The target is glutamate decarboxylase from a Bacillota bacterium, possibly just one domain of it.

Target sequence: MWKVIYIAPSIHVAKRLKELLTAEGLLVTERALGGGETVSHGPIELLVPKSEAAEAHEILNRMLCSQAMGVRPRG

Starting binder: SNVNFFAMPARFTSDGKAELTVFDENFNKVYDVTVKKKDFTLVGEYKEPYPYSIYQVPVDLDGEEYRFTLAEAEDTGYLYLIGAVKLN

A model of the two together, with the target as the first chain:
Amino acid sequence: MWKVIYIAPSIHVAKRLKELLTAEGLLVTERALGGGETVSHGPIELLVPKSEAAEAHEILNRMLCSQAMGVRPRG
Amino acid sequence: SNVNFFAMPARFTSDGKAELTVFDENFNKVYDVTVKKKDFTLVGEYKEPYPYSIYQVPVDLDGEEYRFTLAEAEDTGYLYLIGAVKLN
Repeated sequence: MWKVIYIAPSIHVAKRLKELLTAEGLLVTERALGGGETVSHGPIELLVPKSEAAEAHEILNRMLCSQAMGVRPRG
Repeated sequence: SNVNFFAMPARFTSDGKAELTVFDENFNKVYDVTVKKKDFTLVGEYKEPYPYSIYQVPVDLDGEEYRFTLAEAEDTGYLYLIGAVKLN
């Protein structure tokens, strides 16, 4: 049902990406890499319902490519 | 020392290379990095609830040595940057 669409190296990156995905209308949850523990430290998985996984990947790619080109356009 | 880099998800191409677009913690792109499968060291794995292989690879960025830690998802082959340490 749930698919991992990203693993953030920190809670700060995870929360920021979750906010951006949620603003796009996606249902997003966080899980500590390896499962079972509080997500306050270490790598954090971001998960969406399987039906939204392709859209989540597209949104992440678009957002990160836009950030990568924000000050210095590609091309 | 730990560095708060993150990256776009990547996958190995058939030549055993993966291209990482690396960002700082403020979401600015700071590097494009090629990593090679032959340079990976398996340092761990998770089997539950989802299987990952955990690798480390040395990288040189702007003349500084780093060690990247990457998780590879077994079902998709996606690589995620889950940590970076500046060496020396």

All structures here are modelled, and every effect on binding is calculated from them rather than measured.

## Variant 1

Q: How does the binder fare with tyrosine in place of Phe6 and methionine in place of Phe23?

A: Predicted affinity falls. Originally, loop residue Phe6 rests against target Pro9 and Val13, and strand residue Phe23 against target Leu64 and Ala68. Both nonpolar patches may prefer phenylalanine, but the variant cannot be placed reliably, and neither swap is isolated.

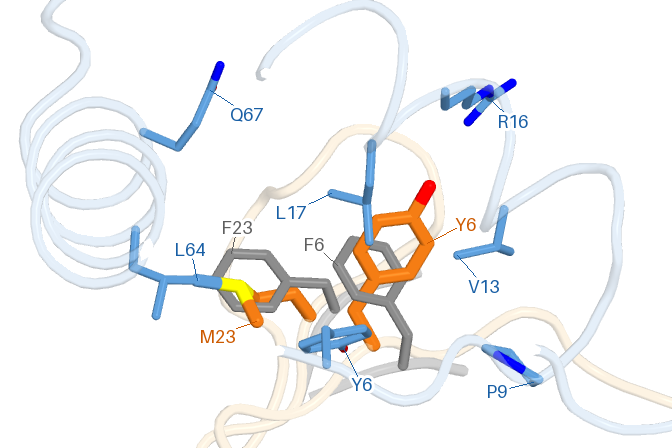
Tyr6 and Met23 near target Pro9, Val13 and Leu64, with old side chains gray, new ones orange and target residues blue. Dashes in these pictures mark polar contacts in a single prediction; the text follows the consensus of the predictions, so the two can differ.

## Variant 2

Q: What does lysine in place of Glu48 do?

A: Predicted affinity hardly moves, so the starting design remains the current lead. Either loop residue only grazes target Gly34, which may explain why reversing the charge matters little.

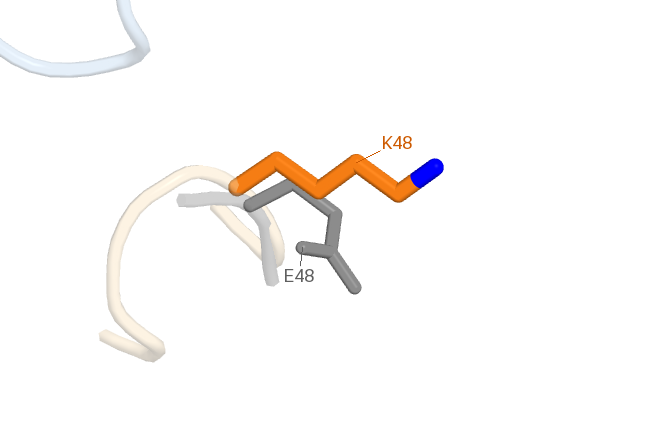
Lysine in place of Glu48, with no target residue close enough to draw.

## Variant 3

Q: What follows from tyrosine in place of Phe6, isoleucine in place of Phe27 and lysine in place of Tyr46?

A: The calculation strongly disfavors these loop swaps. Besides altering Phe6, they remove rings that cover target Arg16, Leu17, Leu64 and Gln67 (Phe27) and target Leu33 and Gly34 (Tyr46). Lost aromatic packing is plausible, though no dependable pose emerges.

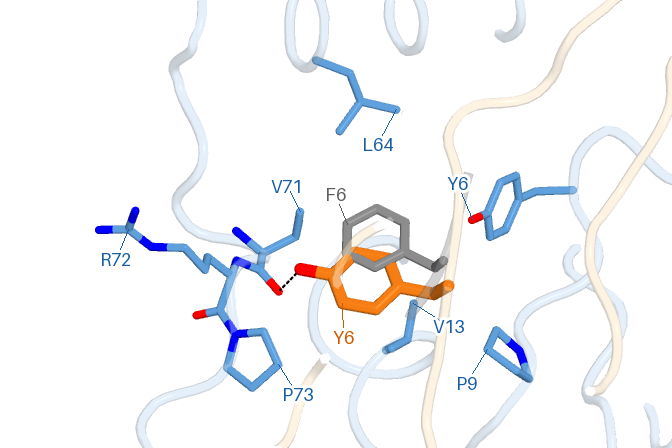
Tyrosine in place of Phe6, near target Tyr6, Pro9 and Val13.

## Variant 4

Q: And isoleucine in place of Glu48?

A: The calculation is indifferent, and Glu48 stays. Isoleucine also merely brushes target Gly34, so its greasy side chain probably finds little to bury.

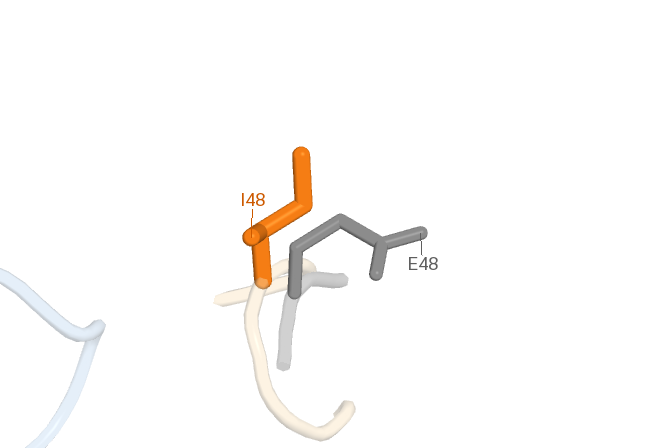
Isoleucine in place of Glu48, with no target residue within drawing range.

## Variant 5

Q: What happens with alanine in place of Phe27?

A: Predicted affinity falls sharply, and the bound arrangement becomes uncertain. A methyl group presumably cannot replace a ring that spans target helix residues Arg16, Leu17 and Leu64.

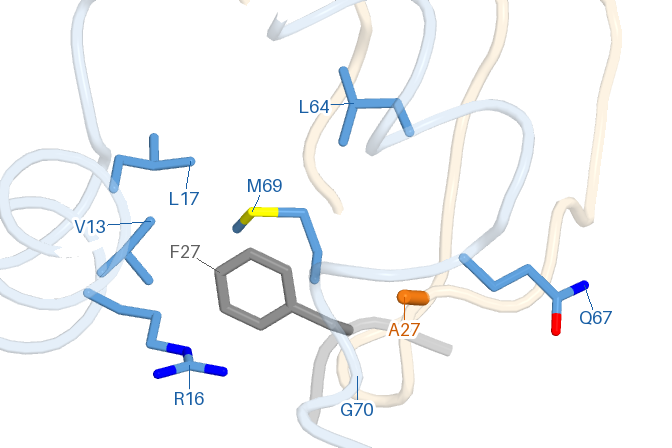
Alanine in place of Phe27, near target Arg16, Leu17, Leu64 and Gln67.

## Variant 6

Q: What comes of alanine in place of Met8, proline in place of Lys29 and arginine in place of Asp32?

A: This is a better predicted binder and becomes the current lead. Strand residue Asp32 has no stable partner, whereas the longer Arg32 lies against target Val71 and Pro73, hydrogen-bonds to Val71's backbone and pairs backbones with target Arg74. In the loops, Pro29 keeps target Ala68 and adds Val71, while Ala8 keeps target Leu64 but gives up Asn61 and Cys65. Engaging the target's tail may outweigh that loss, though no swap earns individual credit.

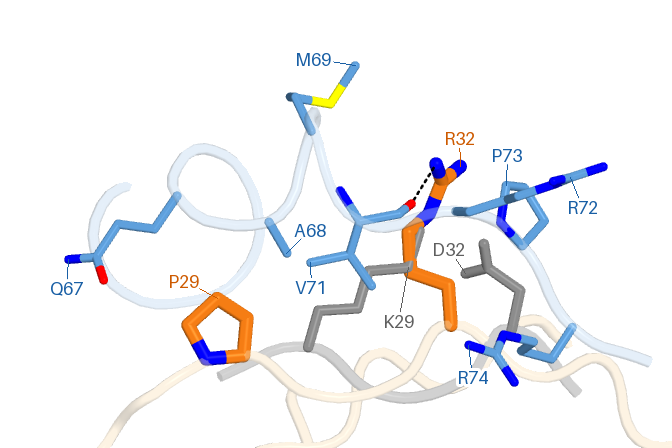
The Arg32 and Pro29 swaps, near target Ala68, Val71, Pro73 and Arg74.

## Variant 7

Q: What about glutamate in place of Phe23, asparagine in place of Tyr52 and threonine in place of Tyr80?

A: The result is a far poorer predicted binder, with no trustworthy pose. In the current lead, these strand residues cover target Leu64, Ile7, Leu33 and Tyr6, and Tyr52 hydrogen-bonds to target Glu45. Smaller polar groups probably suit this largely hydrophobic surface badly.

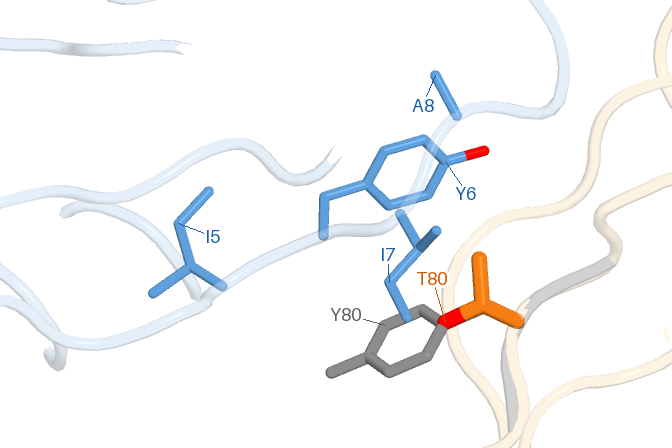
Threonine in place of Tyr80, overlaid on the earlier pose near target Ile5, Tyr6 and Ile7.

## Variant 8

Q: How does alanine in place of Phe6 compare?

A: It is disfavored by the calculation. Alanine still meets target Pro9 and Val13, but likely buries less of their nonpolar surface than the ring does.

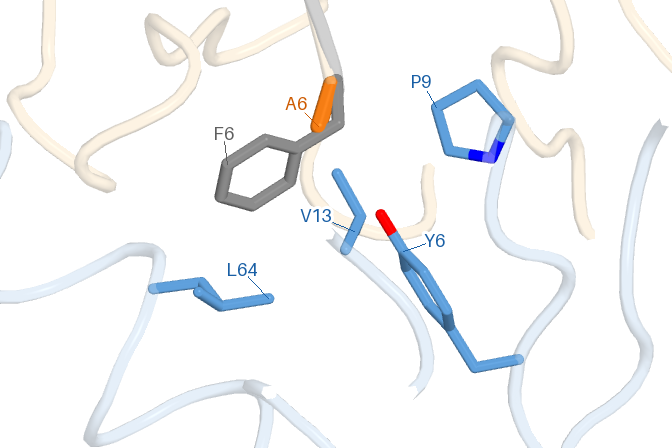
Alanine in place of Phe6, near target Pro9 and Val13.

## Variant 9

Q: What results from lysine in place of Glu48 with glutamate in place of Gly83?

A: Predicted affinity rises, and both swaps carry forward. Lys48 has no lasting target contact, and strand position 83 only skims target Pro9 before and after. Lys48 alone is neutral in variant 2, hinting at Glu83 or the combination, but the contacts offer no explanation.

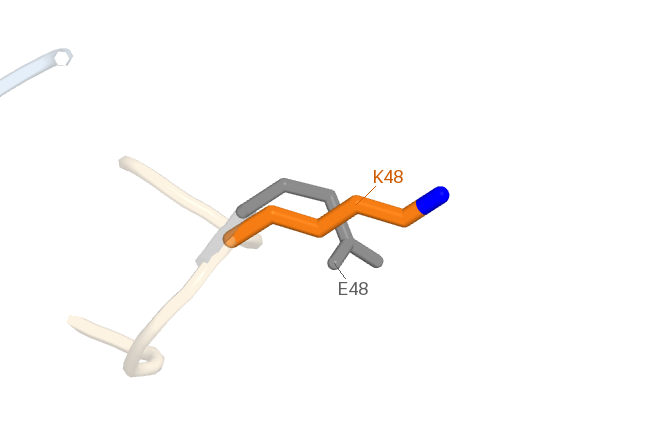
Lysine in place of Glu48, with no target residue near enough to show.

## Variant 10

Q: How do phenylalanine in place of Tyr46, asparagine in place of Asp62 and methionine in place of Ile82 fare?

A: Together they make a poorer predicted binder. Phe46 retains target Leu33 but loses Gly34, and loop residue Asn62 scarcely reaches target Arg74. On its strand, Met82 keeps target Pro43 but trades Ile7 for Leu33. Looser packing at 46 or 82 may be responsible.

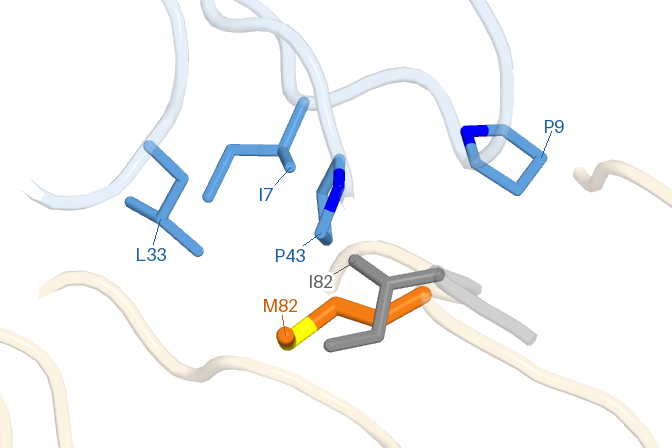
Methionine in place of Ile82, near target Ile7, Leu33 and Pro43.

## Variant 11

Q: What does aspartate in place of Glu25 do?

A: Predicted affinity holds level, and Glu25 stays. This loop position hydrogen-bonds to target His12 through its backbone, which the shorter acid preserves.

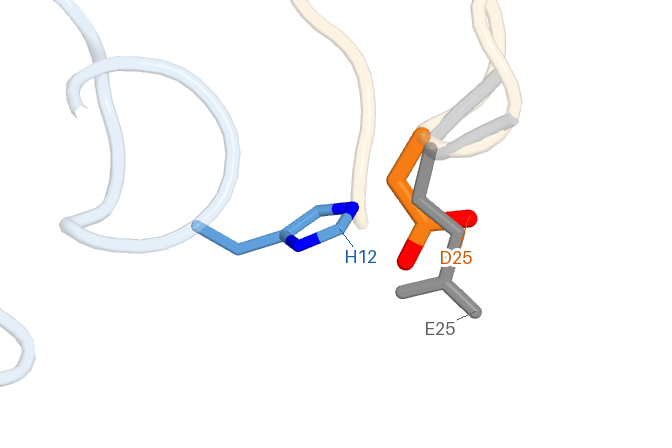
Aspartate in place of Glu25, beside target His12.

## Variant 12

Q: And leucine in place of Pro29?

A: The calculation has no clear preference, so Pro29 remains. Contact shifts from target Val71 to Ala68, plausibly an even exchange of small hydrophobic patches.

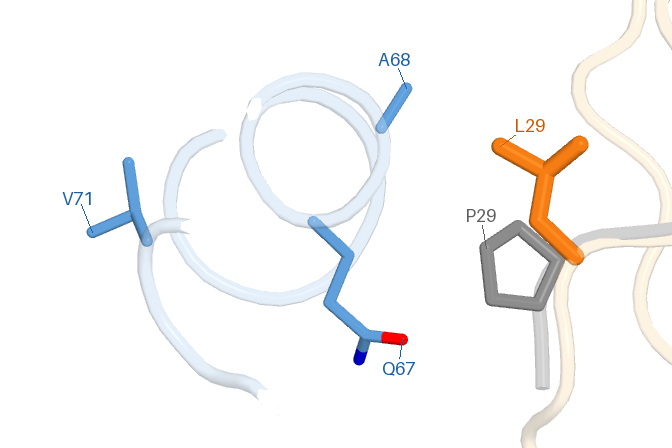
Leucine in place of Pro29, near target Ala68 and Val71.

## Variant 13

Q: What happens with tryptophan in place of Tyr80 and arginine in place of Glu83?

A: Predicted binding is much the same, and neither is kept. The larger ring adds target Val4 to Ile5, Tyr6 and Ile7, while binder Tyr52 loses packing against target Glu45. Arg83 still only grazes target Pro9. Apparently another aromatic can serve at 80, and 83 need not be acidic, unless the effects cancel.

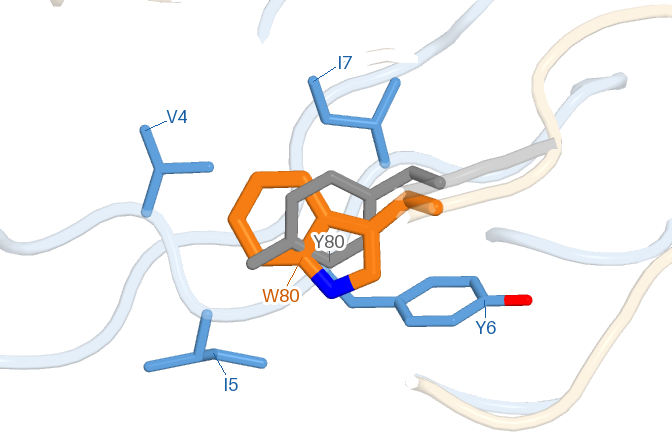
Tryptophan in place of Tyr80, along target Val4, Ile5, Tyr6 and Ile7.

## Variant 14

Q: What follows from lysine in place of Ala7 and arginine in place of Tyr50?

A: Predicted affinity falls steeply. Both sit in loops: Lys7 preserves the backbone hydrogen bond to target Tyr6, but Arg50 mostly loses tyrosine's contact with target Val4. Binder Tyr78 also leaves target His57. Repulsion from nearby target Arg31 could contribute, though either swap may be at fault.

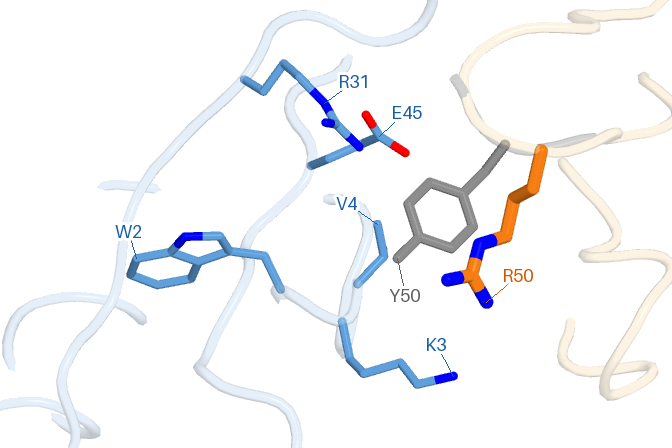
Arginine in place of Tyr50, near target Val4, Arg31 and Glu45.

## Variant 15

Q: What about aspartate in place of Tyr50?

A: The calculation favors it, making this the current lead. Asp50 exchanges packing against target Val4 for a salt bridge with target Arg31. That attraction seems to outweigh the like charge of nearby target Glu45.

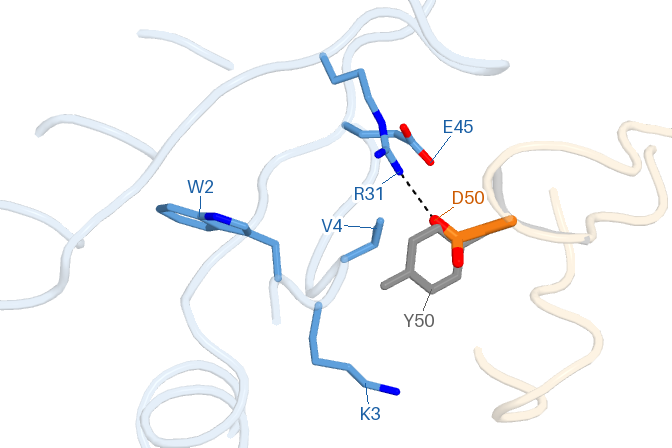
Aspartate in place of Tyr50, near target Val4, Arg31 and Glu45.

## Variant 16

Q: How does alanine in place of Tyr80 compare?

A: It is a much poorer predicted binder. Alanine touches target Tyr6 and Ile7 but loses Ile5. The Asp50 salt bridge also disappears, and binder Pro49 leaves target Gly34 and Gly35, suggesting that the ring helps seat a wider area.

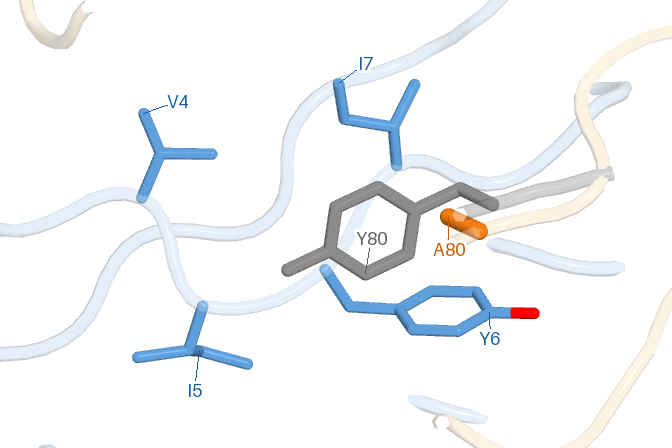
Alanine in place of Tyr80, near target Ile5, Tyr6 and Ile7.

## Variant 17

Q: What comes of aspartate in place of Glu25, methionine in place of Phe27 and phenylalanine in place of Tyr78?

A: Predicted affinity is essentially unchanged, and the current lead stands. Asp25 maintains the backbone bond to target His12, Met27 holds target Arg16 but not Leu17, and strand residue Phe78 loosens contact with target His57. Unlike alanine, methionine may supply enough bulk at 27.

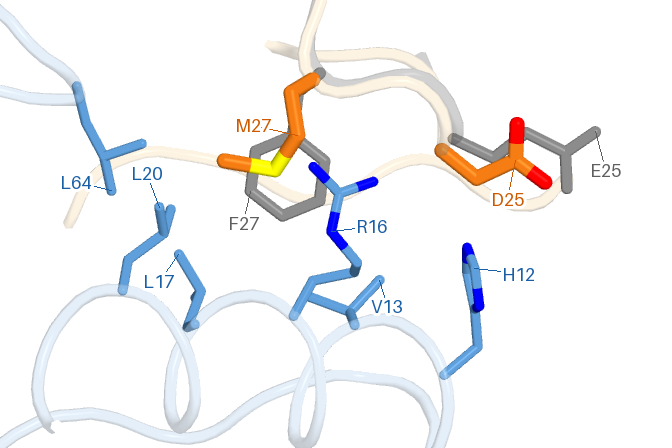
The Met27 and Asp25 swaps, near target His12, Arg16 and Leu17.

## Variant 18

Q: How do histidine in place of Phe6, methionine in place of Phe23 and isoleucine in place of Leu81 fare?

A: The calculation disfavors the trio. His6 retains target Pro9 and Val13 and adds a hydrogen bond to target Tyr6. Met23 still meets target Leu64, and strand position 81 stays marginal to target Ile7 and Pro9. Binder Glu25 loses its bond to target His12, which, along with a more polar ring at 6, may offset the new bond.

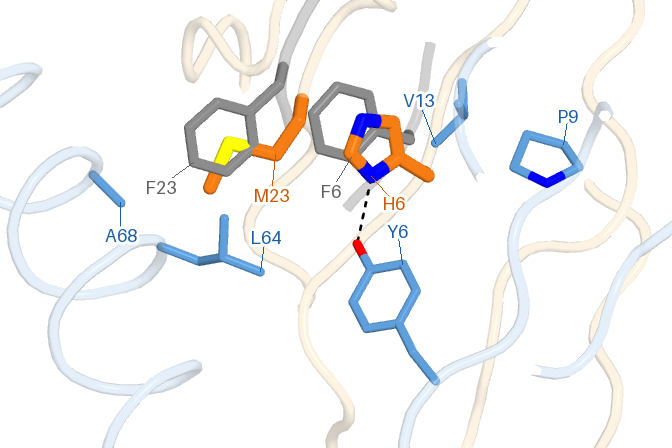
The His6 and Met23 swaps, near target Tyr6, Pro9, Val13 and Leu64.

## What the predictions favor

The best design is variant 15, a far better predicted binder than the start. It carries Ala8, Pro29, Arg32, Lys48, Asp50 and Glu83, and its interface is modelled with confidence.

Final binder: SNVNFFAAPARFTSDGKAELTVFDENFNPVYRVTVKKKDFTLVGEYKKPDPYSIYQVPVDLDGEEYRFTLAEAEDTGYLYLIEAVKLN

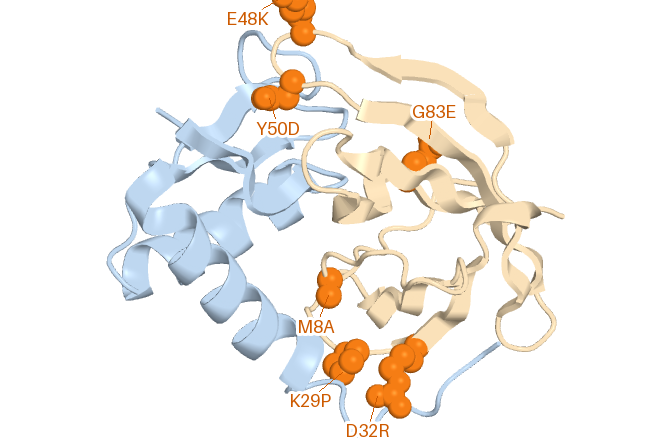
The final complex, with the target pale blue, the binder pale orange and side chains that differ from the start as orange spheres.

The predictions favor large, mostly nonpolar binder side chains at the heart of the interface: an aromatic at 80 along target Ile5 to Ile7, phenylalanine at 6 against target Pro9 and Val13, and hydrophobic bulk at 27 beside target Arg16. Binder Phe23, Tyr46, Tyr52 and Ile82 also look worth keeping, though they are changed only in combinations.

Around that core, the calculation prefers aspartate at 50 facing target Arg31 and, less certainly, arginine at 32 reaching the target's tail. Binder positions 25, 29 and 48 tolerate some variety. The predictions argue against alanine at 6, 27 or 80, against replacing the strand aromatics together with small polar residues, and against pairing positive charges at 7 and 50.